A binder at this site had to fit two kinds of surface at once: a helix on which leucines lie among polar and charged side chains, and a neighboring loop that offers both hydrophobic residues and backbone hydrogen bonds. The target was a BEN domain-containing protein from Hexacorallia, and the starting design was a helical minibinder of 67 residues.

Target sequence: MIAAKRKVLPSDKFGETRSSNQKEAAIKFPRKQHCTRCDSLLAEMNELKAANTLLTNQLNQYRSGTTDAEAPRPGKVPKAIAEQHQMIELCPGKRVYVYESHITKAHTKKTATATACFLLSCFYKDAELIGKSLTEKNGKPCLDVDIIESILSFIRKRFNGISNSPVCIALRNKITCLEACALKKQGQ

Starting binder: SYFERQLRRLKREARRAKSMRTAIRIAREIRRLFERVMRETVDEDERGLPLLEEINSFNTRYLARLQ

The two are predicted to dock like this:
Amino acid sequence: MIAAKRKVLPSDKFGETRSSNQKEAAIKFPRKQHCTRCDSLLAEMNELKAANTLLTNQLNQYRSGTTDAEAPRPGKVPKAIAEQHQMIELCPGKRVYVYESHITKAHTKKTATATACFLLSCFYKDAELIGKSLTEKNGKPCLDVDIIESILSFIRKRFNGISNSPVCIALRNKITCLEACALKKQGQ
Amino acid sequence: SYFERQLRRLKREARRAKSMRTAIRIAREIRRLFERVMRETVDEDERGLPLLEEINSFNTRYLARLQ
């Protein structure tokens, strides 16, 4: 009996890396023991699995509708695309993504309100904020609730025990200031 | 269409494969079909994306089943 048991590597479920569980019955072929060709075929199979992962990434990039492969903006980015571009969730499990540099810069802010206003500017351009509200009131279009809740959760976690009210007031004031500036430009 | 017929043929060959060498060759051909469809149809034919998803899904499952 050969002592090959000491070289038994656990065969894991390699090849299920990115998708939900799609397991079907394994396909087994007759094999020849102690065959150099069998080892070569295993290496080729592993190469094909790695190449297939790259093609899956290409498909996900195309599926995002990005034809020139620009980096996605922070926000509700599909998970596969966010992972491809090394984005991270602002708050774990909430599927609102930013870049690590945004987190680093957010941590340089000294107050909750400055942090929140900075994060809002990561998700929205100034022009996109004009005419918007944080809630669906007064007939105005509402900002994405998942994005706002992610900002508020980040602030509460970093500035222990702060209430949402002063943060929301600061965000509304930012929008109001942008609207006021836009009206001054039109008044000329 | 031509690409759909080729995928159907490759799926049949995959079901009938009797050796690992044959299975690996088929998986390689499915990959090349994906690359050709991506190059030739996706930007110009809205039906290209569903076909790419089908090819990728099949080959991902096929490769995962090979042992």
């Amino acid at each position: 009996m050969i002592a090959a048991k000491r070289k038994v590597l656990p065969s894991d479920k390699f090849g299920e890396t990115r998708s939900s569980n799609q397991k079907e019955a394994a396909i087994k072929f007759p094999r020849k023991q102690h065959c150099t060709r069998c080892d070569s075929l295993l290496a080729e199979m592993n190469e094909l699995k790695a190449a297939n992962t790259l093609l899956t990434n290409q498909l996900n990039q195309y599926r995002s509708g990005t034809t020139d492969a620009e980096a996605p903006r922070p926000g509700k980015v599909p998970k596969a695309i966010a992972e491809q571009h090394q984005m991270i969730e602002l708050c774990p499990g909430k599927r609102v993504y930013v870049y690590e540099s945004h987190i680093t810069k957010a941590h340089t802010k000294k107050t909750a309100t400055a942090t929140a206003c900075f994060l809002l500017s990561c998700f929205y351009k100034d022009a996109e904020l004009i005419g918007k509200s944080l809630t669906e009131k007064n007939g105005k279009p509402c900002l994405d609730v998942d994005i706002i809740e992610s900002i508020l959760s980040f602030i509460r976690k970093r500035f222990n025990g702060i209430s949402n009210s002063p943060v929301c007031i600061a965000l509304r004031n930012k929008i109001t200031c942008l609207e006021a500036c836009a009206l001054k430009k039109q008044g000329q | 269409s031509y690409f759909e017929r080729q995928l159907r043929r490759l799926k049949r060959e995959a079901r009938r494969a009797k050796s690992m060498r044959t299975a690996i060759r088929i998986a390689r051909e499915i990959r090349r079909l994906f690359e050709r469809v991506m190059r030739e149809t996706v930007d110009e034919d809205e039906r290209g994306l569903p076909l790419l998803e089908e090819i990728n899904s099949f080959n991902t499952r096929y490769l995962a089943r090979l042992q």

All structures and binding outcomes were computed, and none was measured. Each variant was built on the best design so far, the incumbent, and compared with it. Changes always refer to the binder.

The first variant was E35L+R65W. Glu35 had grazed the target's Leu55, while Arg65 had formed a salt bridge with its Glu24 and hydrogen bonds to the loop backbone. As a result of these changes, predicted affinity was lost. No reliable pose emerged, possibly because tryptophan cannot pair with a carboxylate as arginine does.

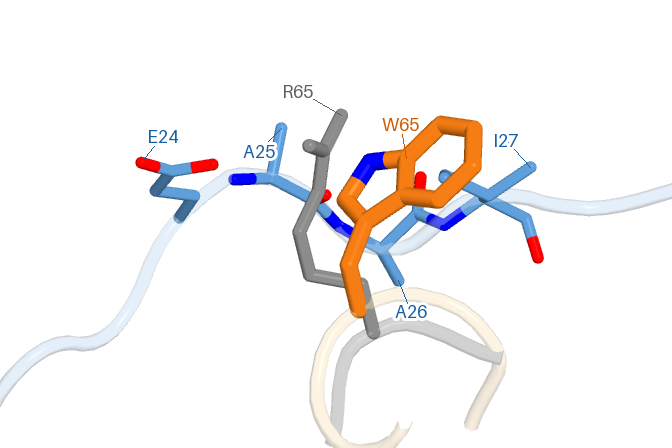
R65W overlaid on the earlier pose beside target Glu24 to Ile27, with the old side chain gray, the new one orange and target residues blue. Throughout, dashed lines are the polar contacts of just the one model drawn; the text goes by what most predictions agree on, which may be fewer bonds.

In A23L+R61Y, Ala23 had rested on the target's Phe29, and Arg61 had paired with its Glu24. For this variant, predicted affinity declined sharply. The binder could not be placed with confidence; crowding near Phe29 or the missing charge could have been responsible.

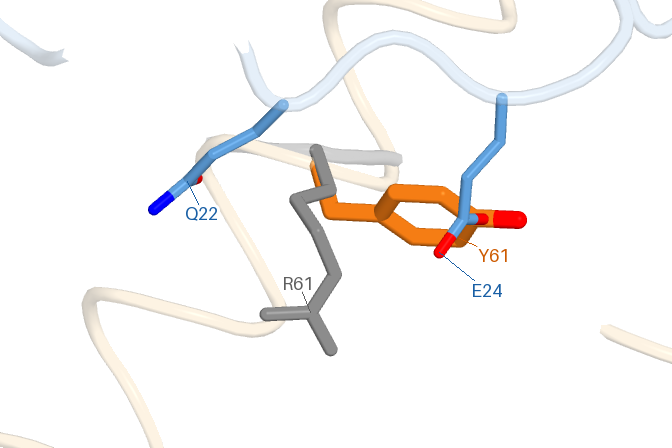
R61Y overlaid on the earlier pose, with target Gln22 and Glu24.

S19H+R28K+L52M altered Ser19 and Leu52, which had brushed the target's Phe29 and Leu59 respectively, and Arg28, which had bridged to its Glu44 and lain against Leu48. Introducing these changes left predicted affinity about the same, and they were not kept. Lys28 preserved both interactions, suggesting that either long cation could serve. Met52 packed against Leu59 without evident benefit.

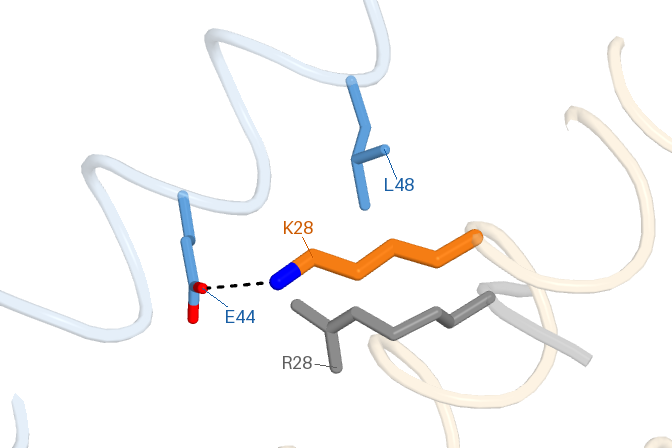
R28K with target Glu44 and Leu48.

In M20A+E35I, Met20 had contacted the target's Phe29 and Leu41, and Glu35 had only skimmed Leu55. With these changes engineered in, the target was predicted to find the binder a far tighter partner, and the variant became the incumbent. Ala20 retained Phe29, while Ile35 made no steady contact. The pose shifted, bringing binder Ile24 onto Phe29 and giving binder Leu66 a backbone hydrogen bond to target Lys49. A smaller residue at 20 may have allowed closer seating, although neither change was tested alone.

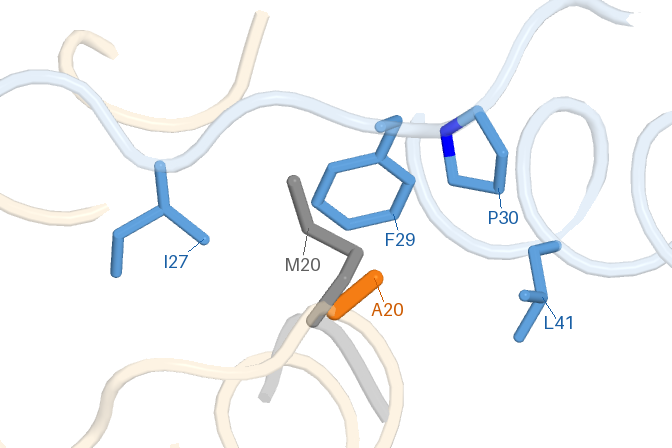
M20A, with the old binder overlaid on the new pose, near target Ile27, Phe29, Pro30 and Leu41.

E44Q+N59P involved the binder's Glu44, which had no steady partner, and Asn59, which had just reached the target's Asn52. The prediction was that these changes greatly weakened binding. No dependable pose was found. Proline, lacking a backbone amide hydrogen, probably disrupted the binder's third helix.

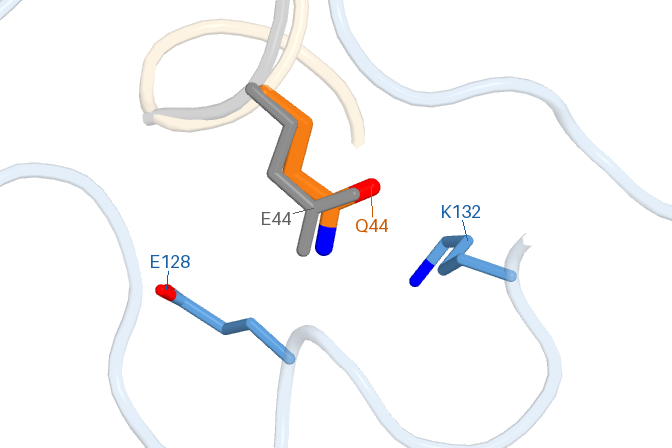
E44Q overlaid on the earlier pose, with target Glu128 and Lys132.

In E46R+L52K, Glu46 had lacked steady contacts, and Leu52 had lain against the target's Leu59. Against the incumbent, the predicted advantage went heavily to the incumbent. The pose was uncertain, perhaps because lysine brought charge to a hydrophobic patch that had tolerated methionine.

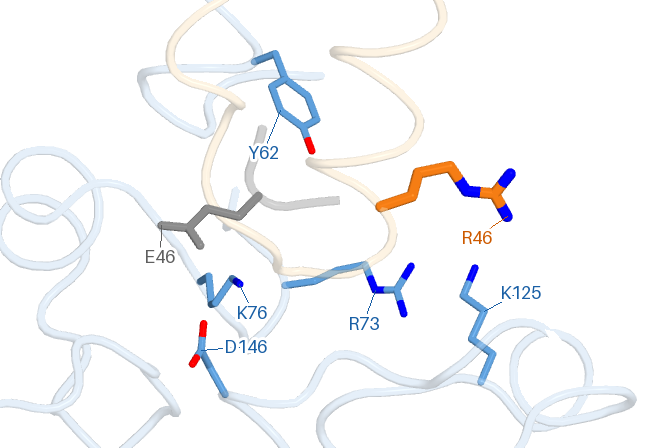
E46R overlaid on the earlier pose, with target Tyr62, Arg73, Lys76, Lys125 and Asp146.

I24Y+E54I replaced Ile24, nestled among the target's Phe29, Leu41, Glu44 and Leu48, and Glu54, which had no regular contact. As a result, much predicted affinity was lost. No convincing pose remained, and tyrosine was plausibly too large for that enclosed position.

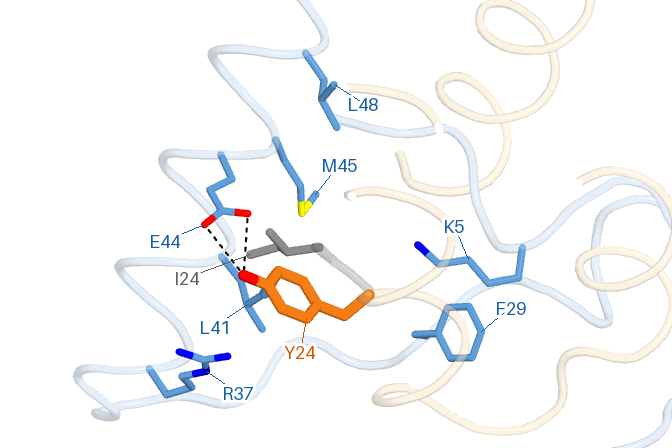
I24Y with target Phe29, Leu41, Glu44, Met45 and Leu48.

In T41L+N56H+N59L, Thr41 had stood clear of the target, Asn56 had hydrogen-bonded to its Thr56 and touched Leu59, and Asn59 had grazed its Asn52. For this variant, computed affinity declined steeply. In a shifted pose, His56 kept the hydrogen bond and added target Leu55, binder Leu59 met Asn52, and binder Arg65 stopped packing on Glu24. These contacts did not readily explain so large a loss.

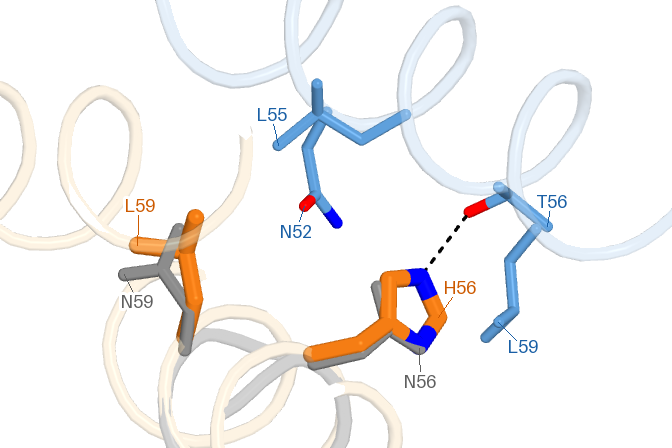
N56H and N59L, with the old binder overlaid on the new pose, near target Asn52, Leu55, Thr56 and Leu59.

I24L+M38F changed Ile24, still among the target's Phe29, Leu41, Glu44 and Leu48, and Met38, by then without a steady contact. Introducing the pair raised predicted affinity, and both were carried forward. Leu24 exchanged Leu48 for Met45, while Phe38 packed against the target's Gln58 and Tyr62 and made a backbone hydrogen bond to Lys105. The ring probably covered surface that methionine had left open, though the leucine may also have contributed.

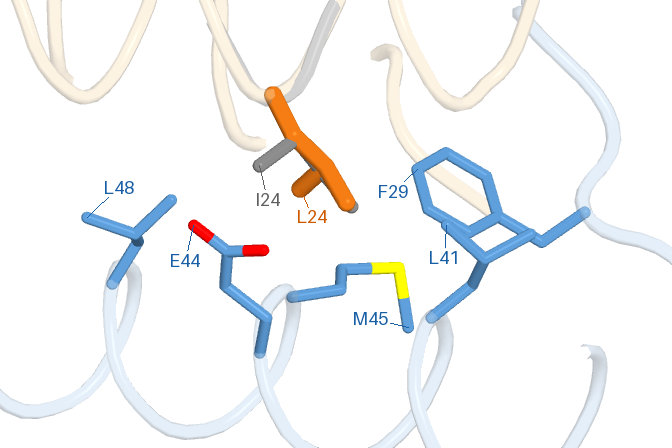
I24L, with the old binder overlaid on the new pose, near target Phe29, Leu41, Glu44, Met45 and Leu48.

In V42F+N59V, Val42 had touched the target's Tyr62 and made a backbone hydrogen bond to Lys105, and Asn59 now hydrogen-bonded to its Asn52. With these changes, the target was expected to find the binder a much looser partner. Phe42 still met Tyr62, but the bonds to Lys105 vanished and Val59 scarcely reached Asn52. Valine's inability to hydrogen-bond through its side chain, or the ring's bulk, may have been the cause.

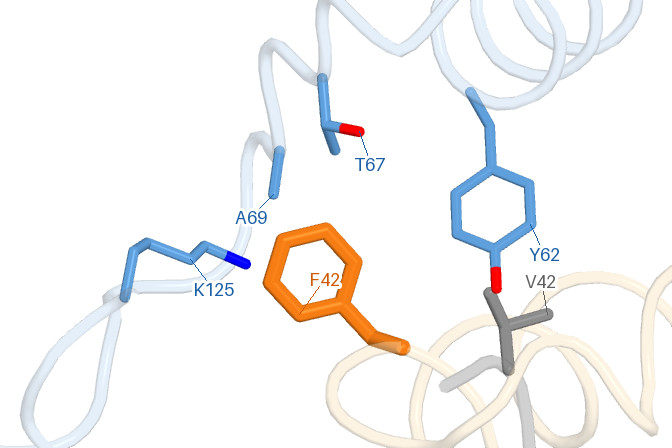
V42F, with the old binder overlaid on the new pose, near target Tyr62, Thr67, Ala69 and Lys125.

F34Y+R65Y altered Phe34, which had covered the target's Leu55 and Leu59, and Arg65, still engaged with Glu24 and the loop backbone. The model indicated that this greatly weakened binding. It gave no trustworthy pose. An aromatic residue had again displaced the arginine, and a hydroxyl at 34 may have sat poorly against the leucines.

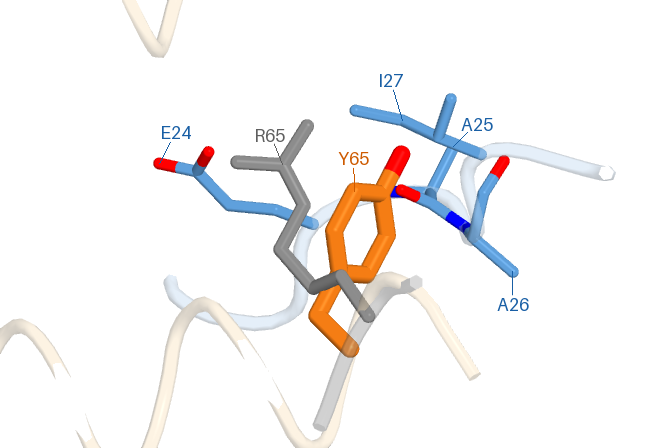
R65Y overlaid on the earlier pose beside target Glu24 to Ile27.

In R21L+E46H+Q67Y, Arg21 had lain near the like-charged target Arg37, Glu46 had brushed Lys125, and Gln67 had touched Ala26 and made backbone hydrogen bonds with Ile27 and Arg31. Against the incumbent, the predicted advantage went to the variant, which replaced it. Leu21 removed the like-charge pairing, and His46 packed on the target's Tyr62 and hydrogen-bonded to its backbone. Tyr67 spread over target Ala26, Ile27 and Lys28 and extended the backbone pairing to Phe29. Any of these could have helped, despite the loss of the bonds to Lys105.

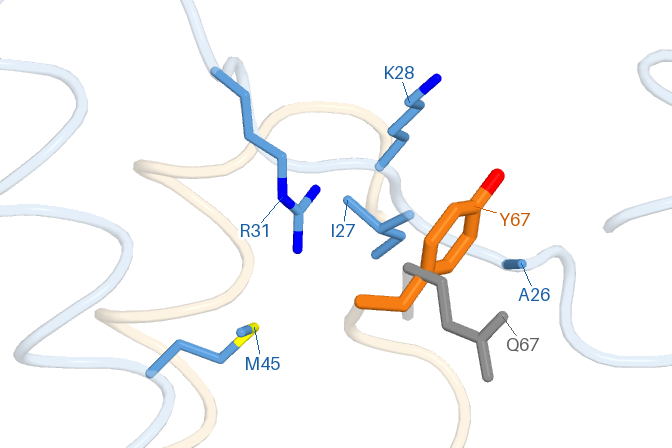
Q67Y with target Ala26, Ile27, Lys28, Arg31 and Met45.

A20F+E44Q+L49F changed Ala20, on the target's Phe29, the unengaged binder Glu44, and Leu49, on the target's Tyr62 and Arg63. As a result, predicted affinity fell steeply. Phe20 additionally reached target Pro30 and Met45, and Phe49 reached Leu59 and Pro78, but the pose shifted and binder Ala23 and Leu24 left Phe29. The rings may have displaced better packing, consistent with the earlier gain that accompanied alanine at 20.

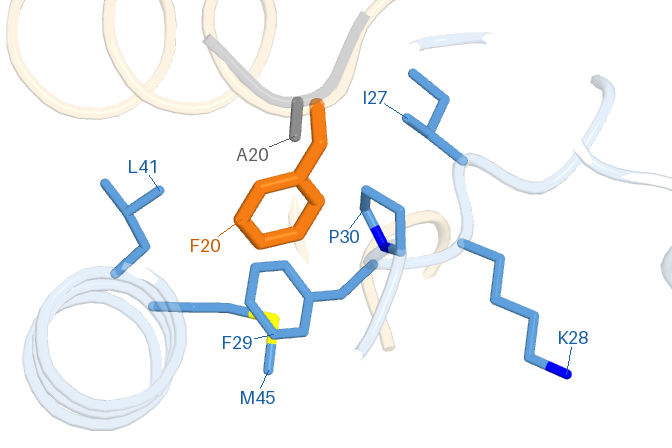
A20F, with the old binder overlaid on the new pose, near target Ile27 to Pro30, Leu41 and Met45.

In F34G+F38L, Phe34 had covered the target's Leu55 and Leu59, and Phe38 its Gln58 and Tyr62. For this variant, modelled affinity declined sharply. No credible pose was obtained. Removing both rings presumably stripped away hydrophobic packing, and glycine may also have loosened the helix.

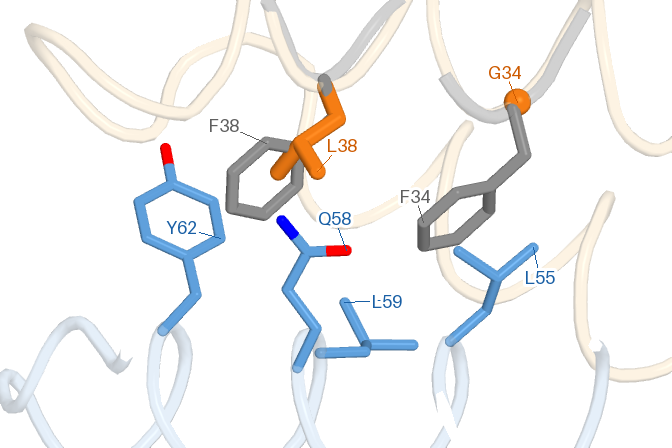
F34G and F38L overlaid on the earlier pose, with target Leu55, Gln58, Leu59 and Tyr62.

S19M+H46Y replaced Ser19, which had grazed the target's Ile27, and His46, which had packed against and hydrogen-bonded to its Tyr62. Introducing them greatly lowered predicted affinity. The binder's placement became uncertain. Tyrosine, like arginine before it, may have been too long for the role histidine filled.

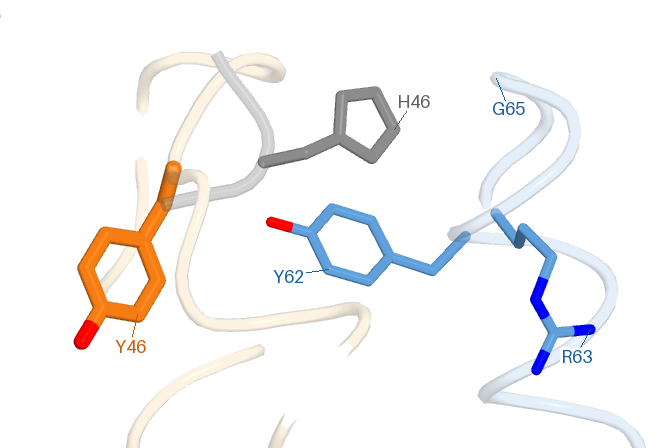
H46Y overlaid on the earlier pose, with target Tyr62, Arg63 and Gly65.

In A27F+N56Y+N59S, Ala27 had barely met the target's Leu48, Asn56 had hydrogen-bonded to its Asn52 and Thr56, and Asn59 had also bonded to Asn52. With these changes, the target was predicted to find the binder a far looser partner. No secure pose resulted; the rings may have crowded the helices while the polar network was broken.

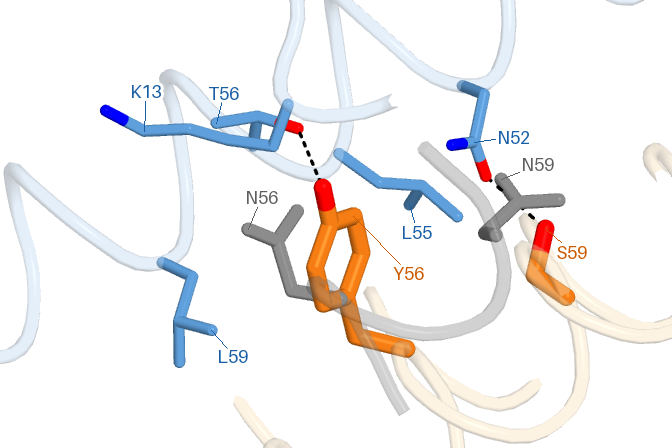
N56Y and N59S with target Asn52, Leu55, Thr56 and Leu59.

The best design therefore carried M20A+R21L+I24L+E35I+M38F+E46H+Q67Y. Its interface was modelled with confidence, and its predicted binding was far better than that of the starting design.

Final binder: SYFERQLRRLKREARRAKSALTALRIAREIRRLFIRVFRETVDEDHRGLPLLEEINSFNTRYLARLY

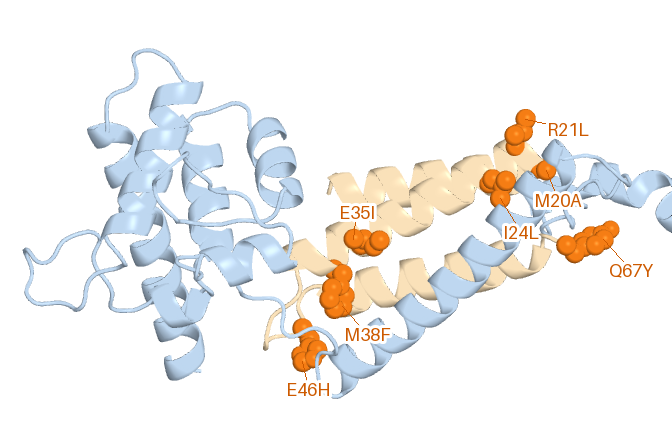
The final complex, with the target pale blue, the binder pale orange and side chains that differ from the start as orange spheres.

The predictions favored a binder with hydrophobic residues closely matched to the available space: alanine at 20 and 23 and leucine at 24 around the target's Phe29, phenylalanine at 34 and 38 along its Leu55 to Tyr62, and aliphatic residues at 49 and 52 near Leu59 and Tyr62. Among polar positions, they favored a cation at 28 for the target's Glu44, histidine at 46 for its Tyr62, and asparagines at 56 and 59 for its Asn52 and Thr56. The target's loop was best served by the binder's Arg65 and Tyr67 and their backbone hydrogen bonds.

Because changes were always combined, the cautions remained inferences. The predictions argued against aromatic residues at binder positions 20, 24, 56 and 65, charge at 52, proline in the third helix, and a cation at 21 beside the target's Arg37. Larger side chains that added contacts did not reliably improve predicted binding.